Shaping a nanobody against a Limnobacter STAS domain

The target is a STAS domain-containing protein from Limnobacter, possibly just one domain of the full protein. The site is a mostly helical surface mixing hydrophobic side chains with lysines and arginines.

Target sequence: MITLDEKDNVLQAQVQAKVIDAKTAGLVRETLMEHVPRCRRFILDLQLCQLVDSGGLAGVVMLLKGMNANQCELVLCNLNKPVTSLFQLTRMDRLFKIEADVPAAQAYFKAQA

Starting nanobody: QVQLQESGGGLVQPGGSLRLSCAASGSLSSLNVMGWYRQTPGNQRELVATITSGGRKEYADSLKGRFTISRENAENTVYLQMNSLKPEDTAIYYCKYEQLIALGVFGEYWGQGTQVTVSS

Predicted structure:
Amino acid sequence: MITLDEKDNVLQAQVQAKVIDAKTAGLVRETLMEHVPRCRRFILDLQLCQLVDSGGLAGVVMLLKGMNANQCELVLCNLNKPVTSLFQLTRMDRLFKIEADVPAAQAYFKAQA
Amino acid sequence: QVQLQESGGGLVQPGGSLRLSCAASGSLSSLNVMGWYRQTPGNQRELVATITSGGRKEYADSLKGRFTISRENAENTVYLQMNSLKPEDTAIYYCKYEQLIALGVFGEYWGQGTQVTVSS
């Protein structure tokens, strides 16, 4: 369901689901938070995600809340147009760091190191 | 309730530097945006810079690298480093704290403002 790859103290997670609902977002959150505080930099790759429903959005927001509370950084990437529009319409783009793709997300973290 | 305490303003000569700080306290959320706005008499408050709790920064275009925003999340404190100050930067600088109340709904809080005066 979630493919993990850790490089240079950044944990990259690719969600293997076409739809992120409340259950999928909860699993993502549980999986990533198991690596806190050892890992503090995360990339959530949504390349395979076609849709995020309202429960999924709420769950991804809860993930960000957990990350911020633990002084972790989360970057989202590879959002398609419908998911990008959802984040814009709900003002979630104000809270999330969003990059075009994995290389851009990696470059973001490398520039901060 | 969220309280904001600003400091660091004052009088400075052209070309000088100031560092503003703003500490948030109270019922805080880890899903927030902090920032600085400034206002001159007779004008609307204008954006200077913002920074999200996740580190995303935005700046007013006119400030082109002279101002730097940063934050210390453990202290819920935001800083504005202002360099190469010009008389045009004279204004009251306000700290703003916004936090997510519900999806799509943000609550906002303002500081009392701190005066920055750039004058020879």
């Amino acid at each position: 369901m979630i493919t993990l790859d850790e490089k240079d103290n950044v944990l990259q997670a690719q969600v293997q689901a076409k739809v992120i609902d409340a259950k999928t977002a909860g699993l993502v959150r549980e999986t990533l938070m198991e690596h806190v505080p050892r890992c503090r930099r995360f990339i959530l790759d949504l390349q395979l995600c076609q849709l995020v429903d309202s429960g999924g959005l709420a769950g991804v927001v809860m993930l960000l809340k957990g990350m911020n509370a633990n002084q972790c950084e989360l970057v989202l990437c590879n959002l398609n147009k419908p998911v990008t529009s959802l984040f814009q319409l709900t003002r979630m783009d104000r809270l999330f760091k969003i990059e075009a793709d994995v290389p851009a997300a990696q470059a973001y973290f490398k520039a901060q190191a | 309730q969220v309280q904001l305490q600003e400091s660091g303003g004052g009088l400075v000569q052209p070309g000088g530097s100031l560092r503003l700080s703003c500490a948030a306290s109270g019922s805080l959320s880890s899903l927030n945006v902090m920032g600085w706005y400034r206002q001159t008499p007779g004008n609307q408050r204008e954006l200077v810079a913002t920074i999200t709790s996740g580190g995303r920064k935005e700046y007013a275009d006119s400030l082109k690298g002279r101002f730097t925003i940063s934050r210390e999340n453990a202290e819920n404190t935001v800083y504005l480093q202002m360099n190469s100050l010009k008389p045009e930067d004279t204004a009251i600088y306000y700290c703003k704290y916004e936090q997510l109340i519900a999806l799509g709904v943000f609550g906002e809080y303002w500081g009392q403002g701190t005066q920055v005066t750039v004058s020879s």

Numbering runs sequentially along each chain, without an antibody scheme. All structures and outcomes here come from computational prediction, not measurement.

At the start, the nanobody's CDR1 meets target L64, K65 and N68, its CDR2 reaches N68, D93 and K97, and its CDR3 covers L57, T90, R91, M92, R94 and L95. Each round makes replacements in the nanobody and is compared with the baseline, the best design so far.

What does Q99E, in CDR3, do?

Result: Predicted affinity is essentially unchanged. Neither glutamine nor glutamate holds a steady target contact, so the new charge has no evident partner. Q99 stays.

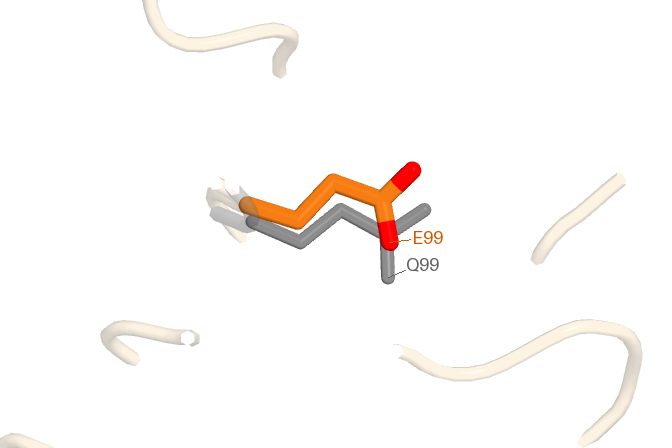
Q99E, with no target residue near enough to draw; close-ups show the old side chain in gray, the new in orange and target residues in blue. Each close-up shows one of several predicted models, with close polar atoms joined by dashes; only those that persist from model to model count as bonds in the text.

How does F106N, also in CDR3, fare?

Result: It is predicted to be tolerated. The phenylalanine lies against target R91 and L95, while the smaller, polar asparagine keeps only R91. Binder S30 and S53 also lose their hydrogen bonds, and the contacts do not explain why this costs so little. F106 stays.

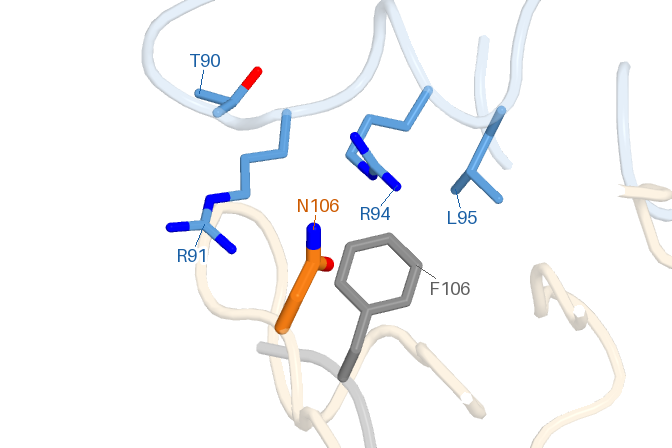
F106N with target T90, R91, R94 and L95.

What happens with L31D in CDR1?

Result: The variant is predicted to bind far more weakly. Leucine rests against target L64 and K65, whereas with aspartate the complex cannot be modelled reliably. A short, charged side chain probably suits this greasy spot poorly. L31 stays.

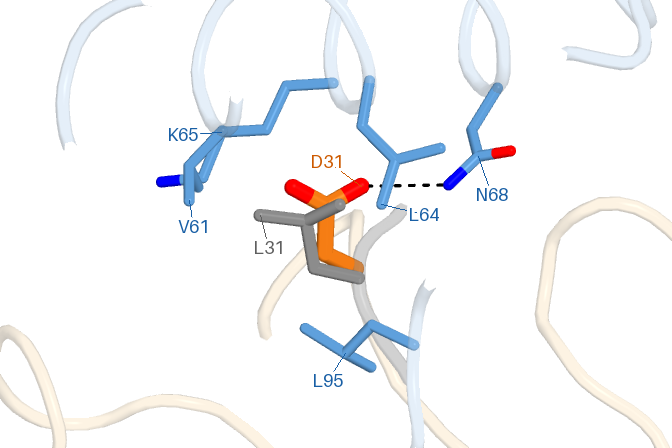
L31D with target V61, L64, K65, N68 and L95.

And L31V at the same position?

Result: It underperforms in silico. Again no dependable binding arrangement emerges. Valine is hydrophobic but shorter and branched nearer the backbone, so it may be unable to meet target L64 and K65 as leucine does. The baseline stands.

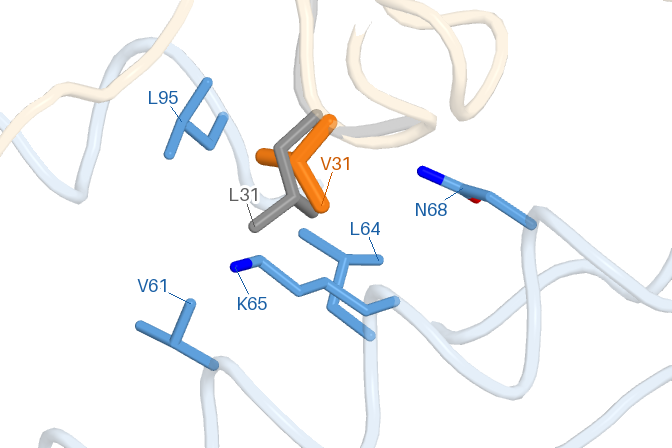
L31V with target V61, L64, K65, N68 and L95.

What about S30K/R56E, spanning CDR1 and CDR2?

Result: The pair is predicted to be neutral and is not kept. K30 gives up serine's hydrogen bonds to target K65 and N68. E56 trades arginine's bond to the target D93 backbone for one to L74, staying against K97 but approaching the like-charged E73. Binder L31 and V33 gain contact with target L95, so gains and losses may cancel.

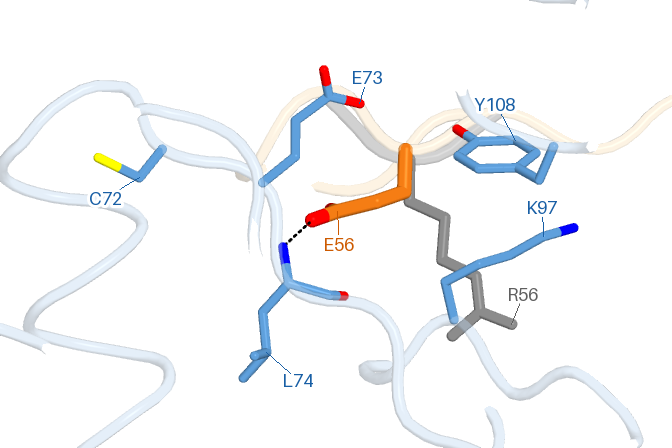
R56E with target E73, L74, K97 and Y108, the old binder laid onto the new pose.

How does G54L, in CDR2, turn out?

Result: Predicted affinity decreases. Glycine only grazes target N68, E73 and Y108, and the leucine variant cannot be placed with confidence. The loop may need glycine's small size or backbone freedom, and G54 stays.

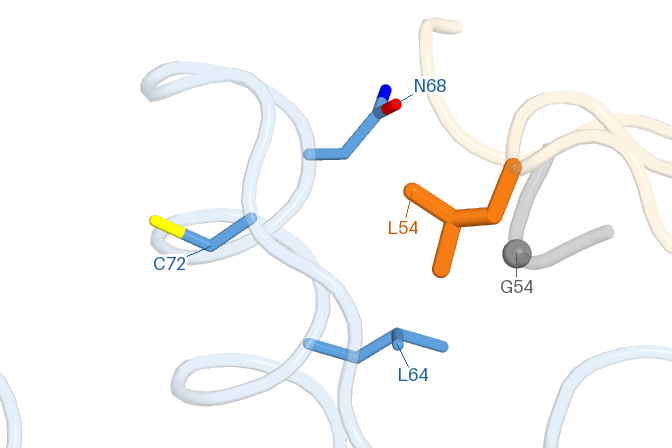
G54L with target L64, N68 and C72.

What is the effect of E98D in CDR3?

Result: The replacement is predicted to be tolerated, without gain. Aspartate is shorter than glutamate but preserves the salt bridge to target R94, suggesting that either acid serves. E98 stays.

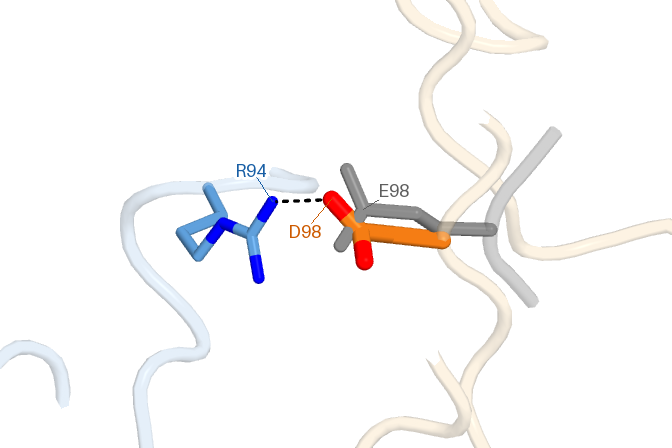
E98D with target R94.

What does R56Y do in CDR2?

Result: This design is predicted to bind more tightly. Arginine bonds to the target D93 backbone and lies against K97. Tyrosine bonds instead to the L74 backbone and nestles against target F96, K97 and Y108. Its ring plausibly covers more surface while removing a positive charge beside a lysine. R56Y joins the baseline.

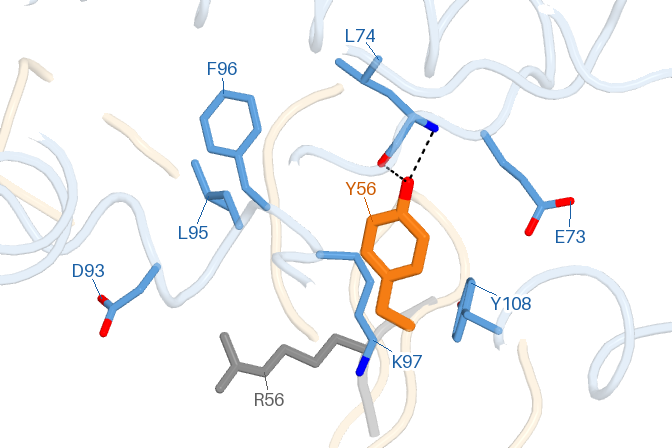
R56Y with target L74, D93, F96, K97 and Y108.

How does G54I fare in the same loop?

Result: It is predicted to be damaging and is dropped. Isoleucine reaches target L64, where glycine merely brushes N68 and E73, but neighboring binder S53 loses its hydrogen bond to N68. As with leucine, the bulk may disturb the loop despite offering hydrophobic surface.

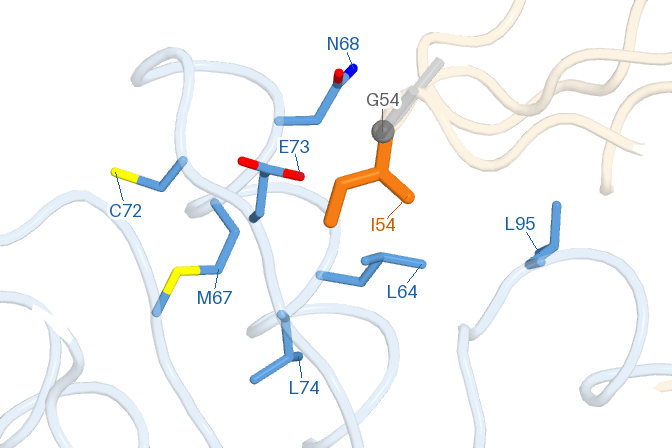
G54I with target L64, N68, E73 and L95.

What follows from I101L in CDR3?

Result: Modelled affinity holds level. Neither isomer touches the target consistently, which probably leaves their different shapes little to act on. I101 stays.

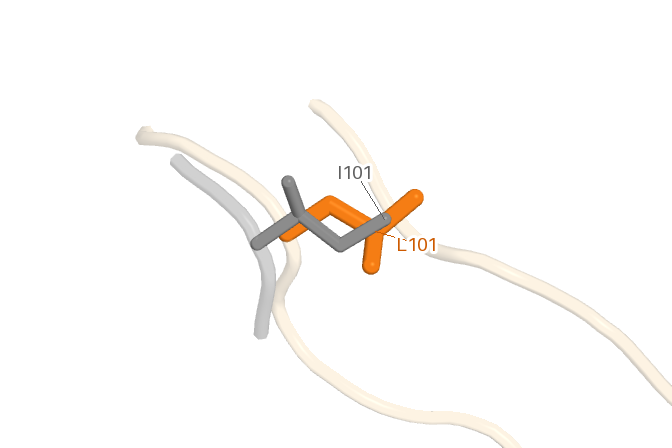
I101L, with no target residue near enough to draw.

What about L31I in CDR1?

Result: Binding is predicted to be weaker. Isoleucine keeps target K65 and gains V61 and L95, but loses L64. Binder Y56 also loses its contacts with target L74 and Y108. Branching near the backbone may shift how the nanobody sits, so L31 remains.

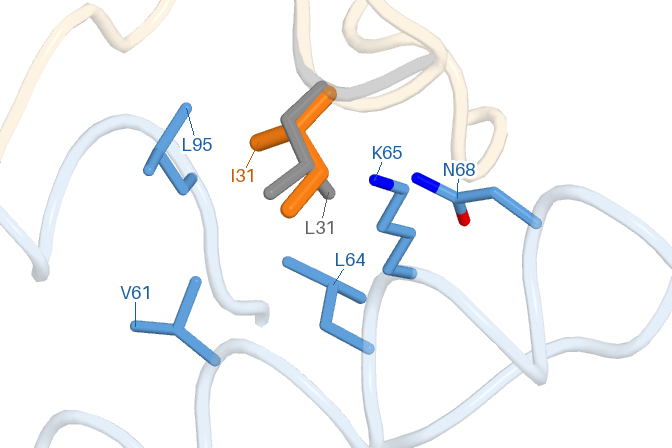
L31I with target V61, L64, K65 and L95.

How does T52N/L100F, across CDR2 and CDR3, perform?

Result: The pair outperforms the baseline in silico and is carried forward. Threonine hardly reaches target R94 and L95, whereas N52 hydrogen-bonds to their backbone. F100 keeps leucine's contacts with target M92 and L95 and extends to V61. Meanwhile, binder Y56 switches its hydrogen bond from target L74 to K97. An amide suits exposed backbone and a ring suits a hydrophobic patch, but neither replacement can be credited alone.

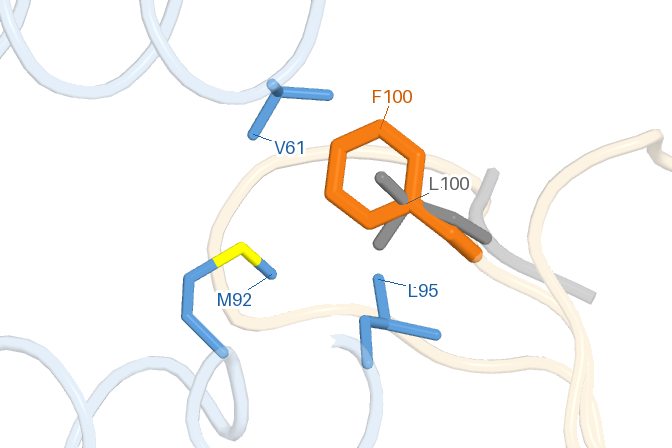
L100F with target V61, M92 and L95.

What comes of L31H/Y56F, in CDR1 and CDR2?

Result: Predicted affinity decreases sharply, and no trustworthy complex emerges. Histidine puts a polar ring where leucine meets target L64, K65 and L95, and phenylalanine lacks the hydroxyl available for bonding to target K97. Earlier rounds cast suspicion on position 31, though the effects are not separated. Neither is kept.

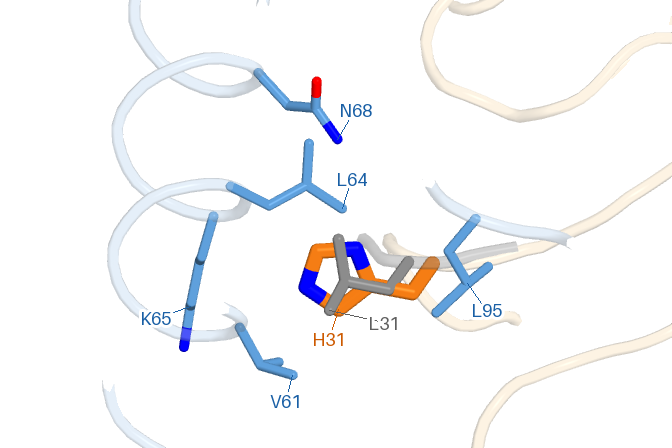
L31H with target V61, L64, K65, N68 and L95.

And S30W/G54S, in those same loops?

Result: The combination underperforms in silico and is dropped. The original residues touch the target only lightly. W30 spreads over target K65, N68 and A69, and S54 bonds to the L95 backbone, but binder Y56 loses its bond to K97. Losing glycine may again matter, although tryptophan could also be responsible.

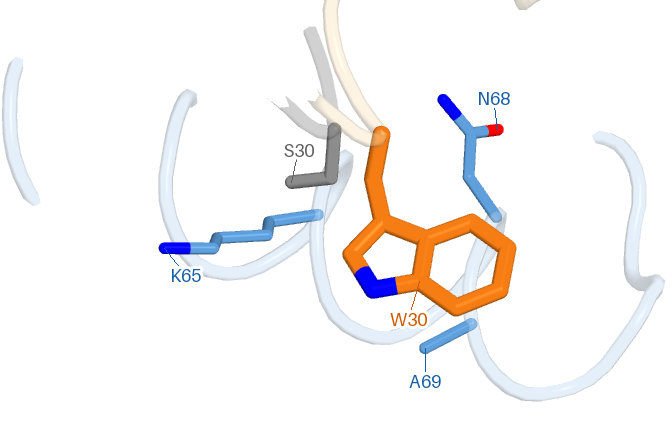
S30W with target K65, N68 and A69.

What happens with L31I/F100P, in CDR1 and CDR3?

Result: The pair is predicted to be severely damaging. I31 retains leucine's contacts with target L64, K65 and L95. P100, however, only skims L95, abandoning the ring's cover of V61 and M92. That loss and proline's rigid backbone are plausible causes, but L31I already underperforms alone on an earlier baseline. Both are discarded.

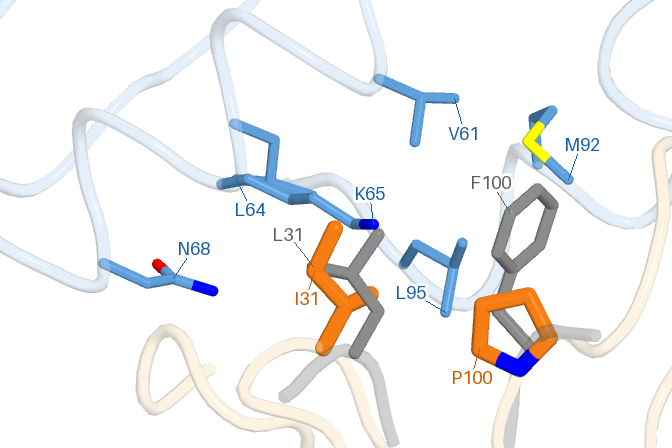
L31I/F100P with target V61, L64, K65, M92 and L95.

What does E108D do in CDR3?

Result: It is predicted to be advantageous. Glutamate has no steady target contact, while aspartate forms a salt bridge with target R91. Binder E98 now also pairs with R91, and binder E58 with target R94. The shorter side chain may position its charge better, helping acids gather around these arginines. E108D joins the baseline.

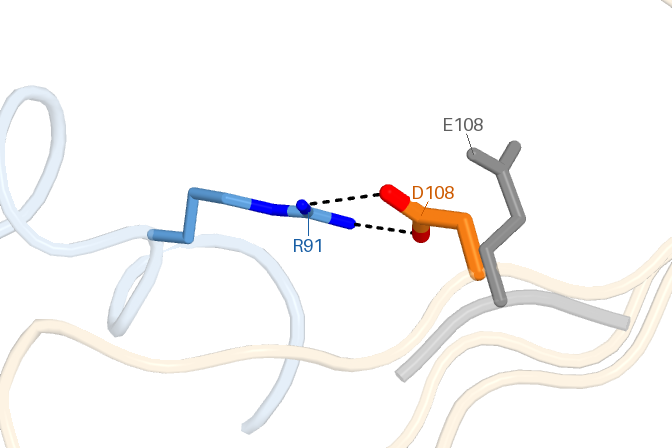
E108D with target R91.

How does E98I/L103S, within CDR3, fare?

Result: The variant is predicted to bind much more weakly, and its placement is uncertain. Isoleucine cannot make glutamate's salt bridges to target R91 and R94, and small, polar serine replaces a leucine resting on target L57 and A58. Either loss could be responsible, and neither replacement is kept.

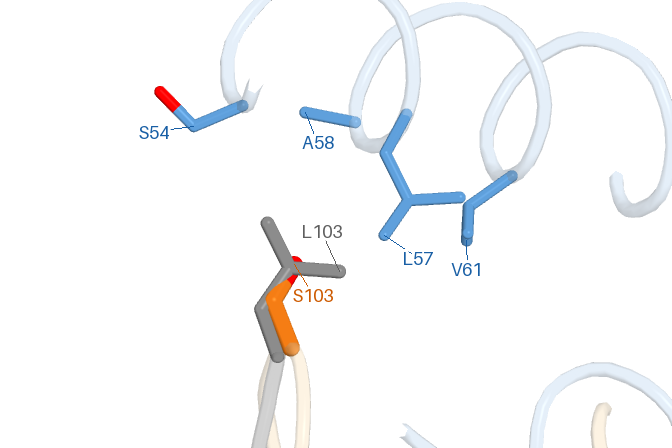
L103S with target S54, L57, A58 and V61, the variant laid onto the earlier design's pose.

The best design overall carries T52N/R56Y/L100F/E108D. It far outperforms the starting nanobody in silico, with a confidently modelled interface.

Final nanobody: QVQLQESGGGLVQPGGSLRLSCAASGSLSSLNVMGWYRQTPGNQRELVATINSGGYKEYADSLKGRFTISRENAENTVYLQMNSLKPEDTAIYYCKYEQFIALGVFGDYWGQGTQVTVSS

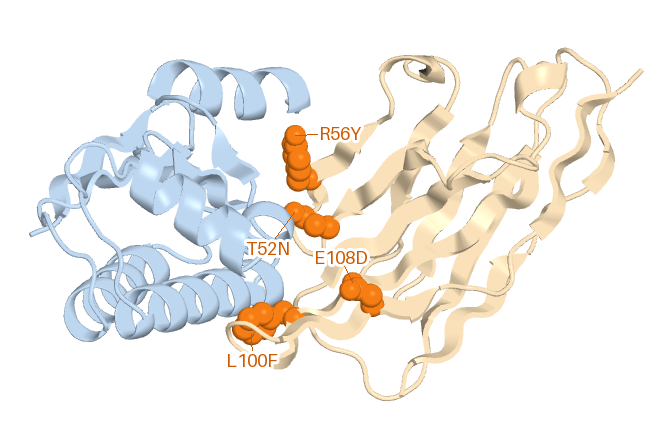
The whole final complex, with the target in pale blue, the binder in pale orange and side chains that differ from the start as orange spheres.

What, then, does this target want from a binder? The predictions favor hydrophobic cover: binder L31 against target L64, K65 and L95, F100 against V61, M92 and L95, and L103 against L57 and A58. In CDR2, they favor tyrosine at 56 beside target K97, with N52 bonding to the target backbone at R94 and L95. They also favor acids at binder 58, 98 and 108, facing target R91 and R94. The cases for N52, F100, L103 and an acid at 98 rest on paired replacements, and that for E58 on its modelled contact alone.

The predictions argue against replacing binder L31, even with a close relative, adding bulk at G54, or stripping CDR3 of its hydrophobic and acidic contacts. The replacements tried alone at binder 99, 101 and 106 make little predicted difference.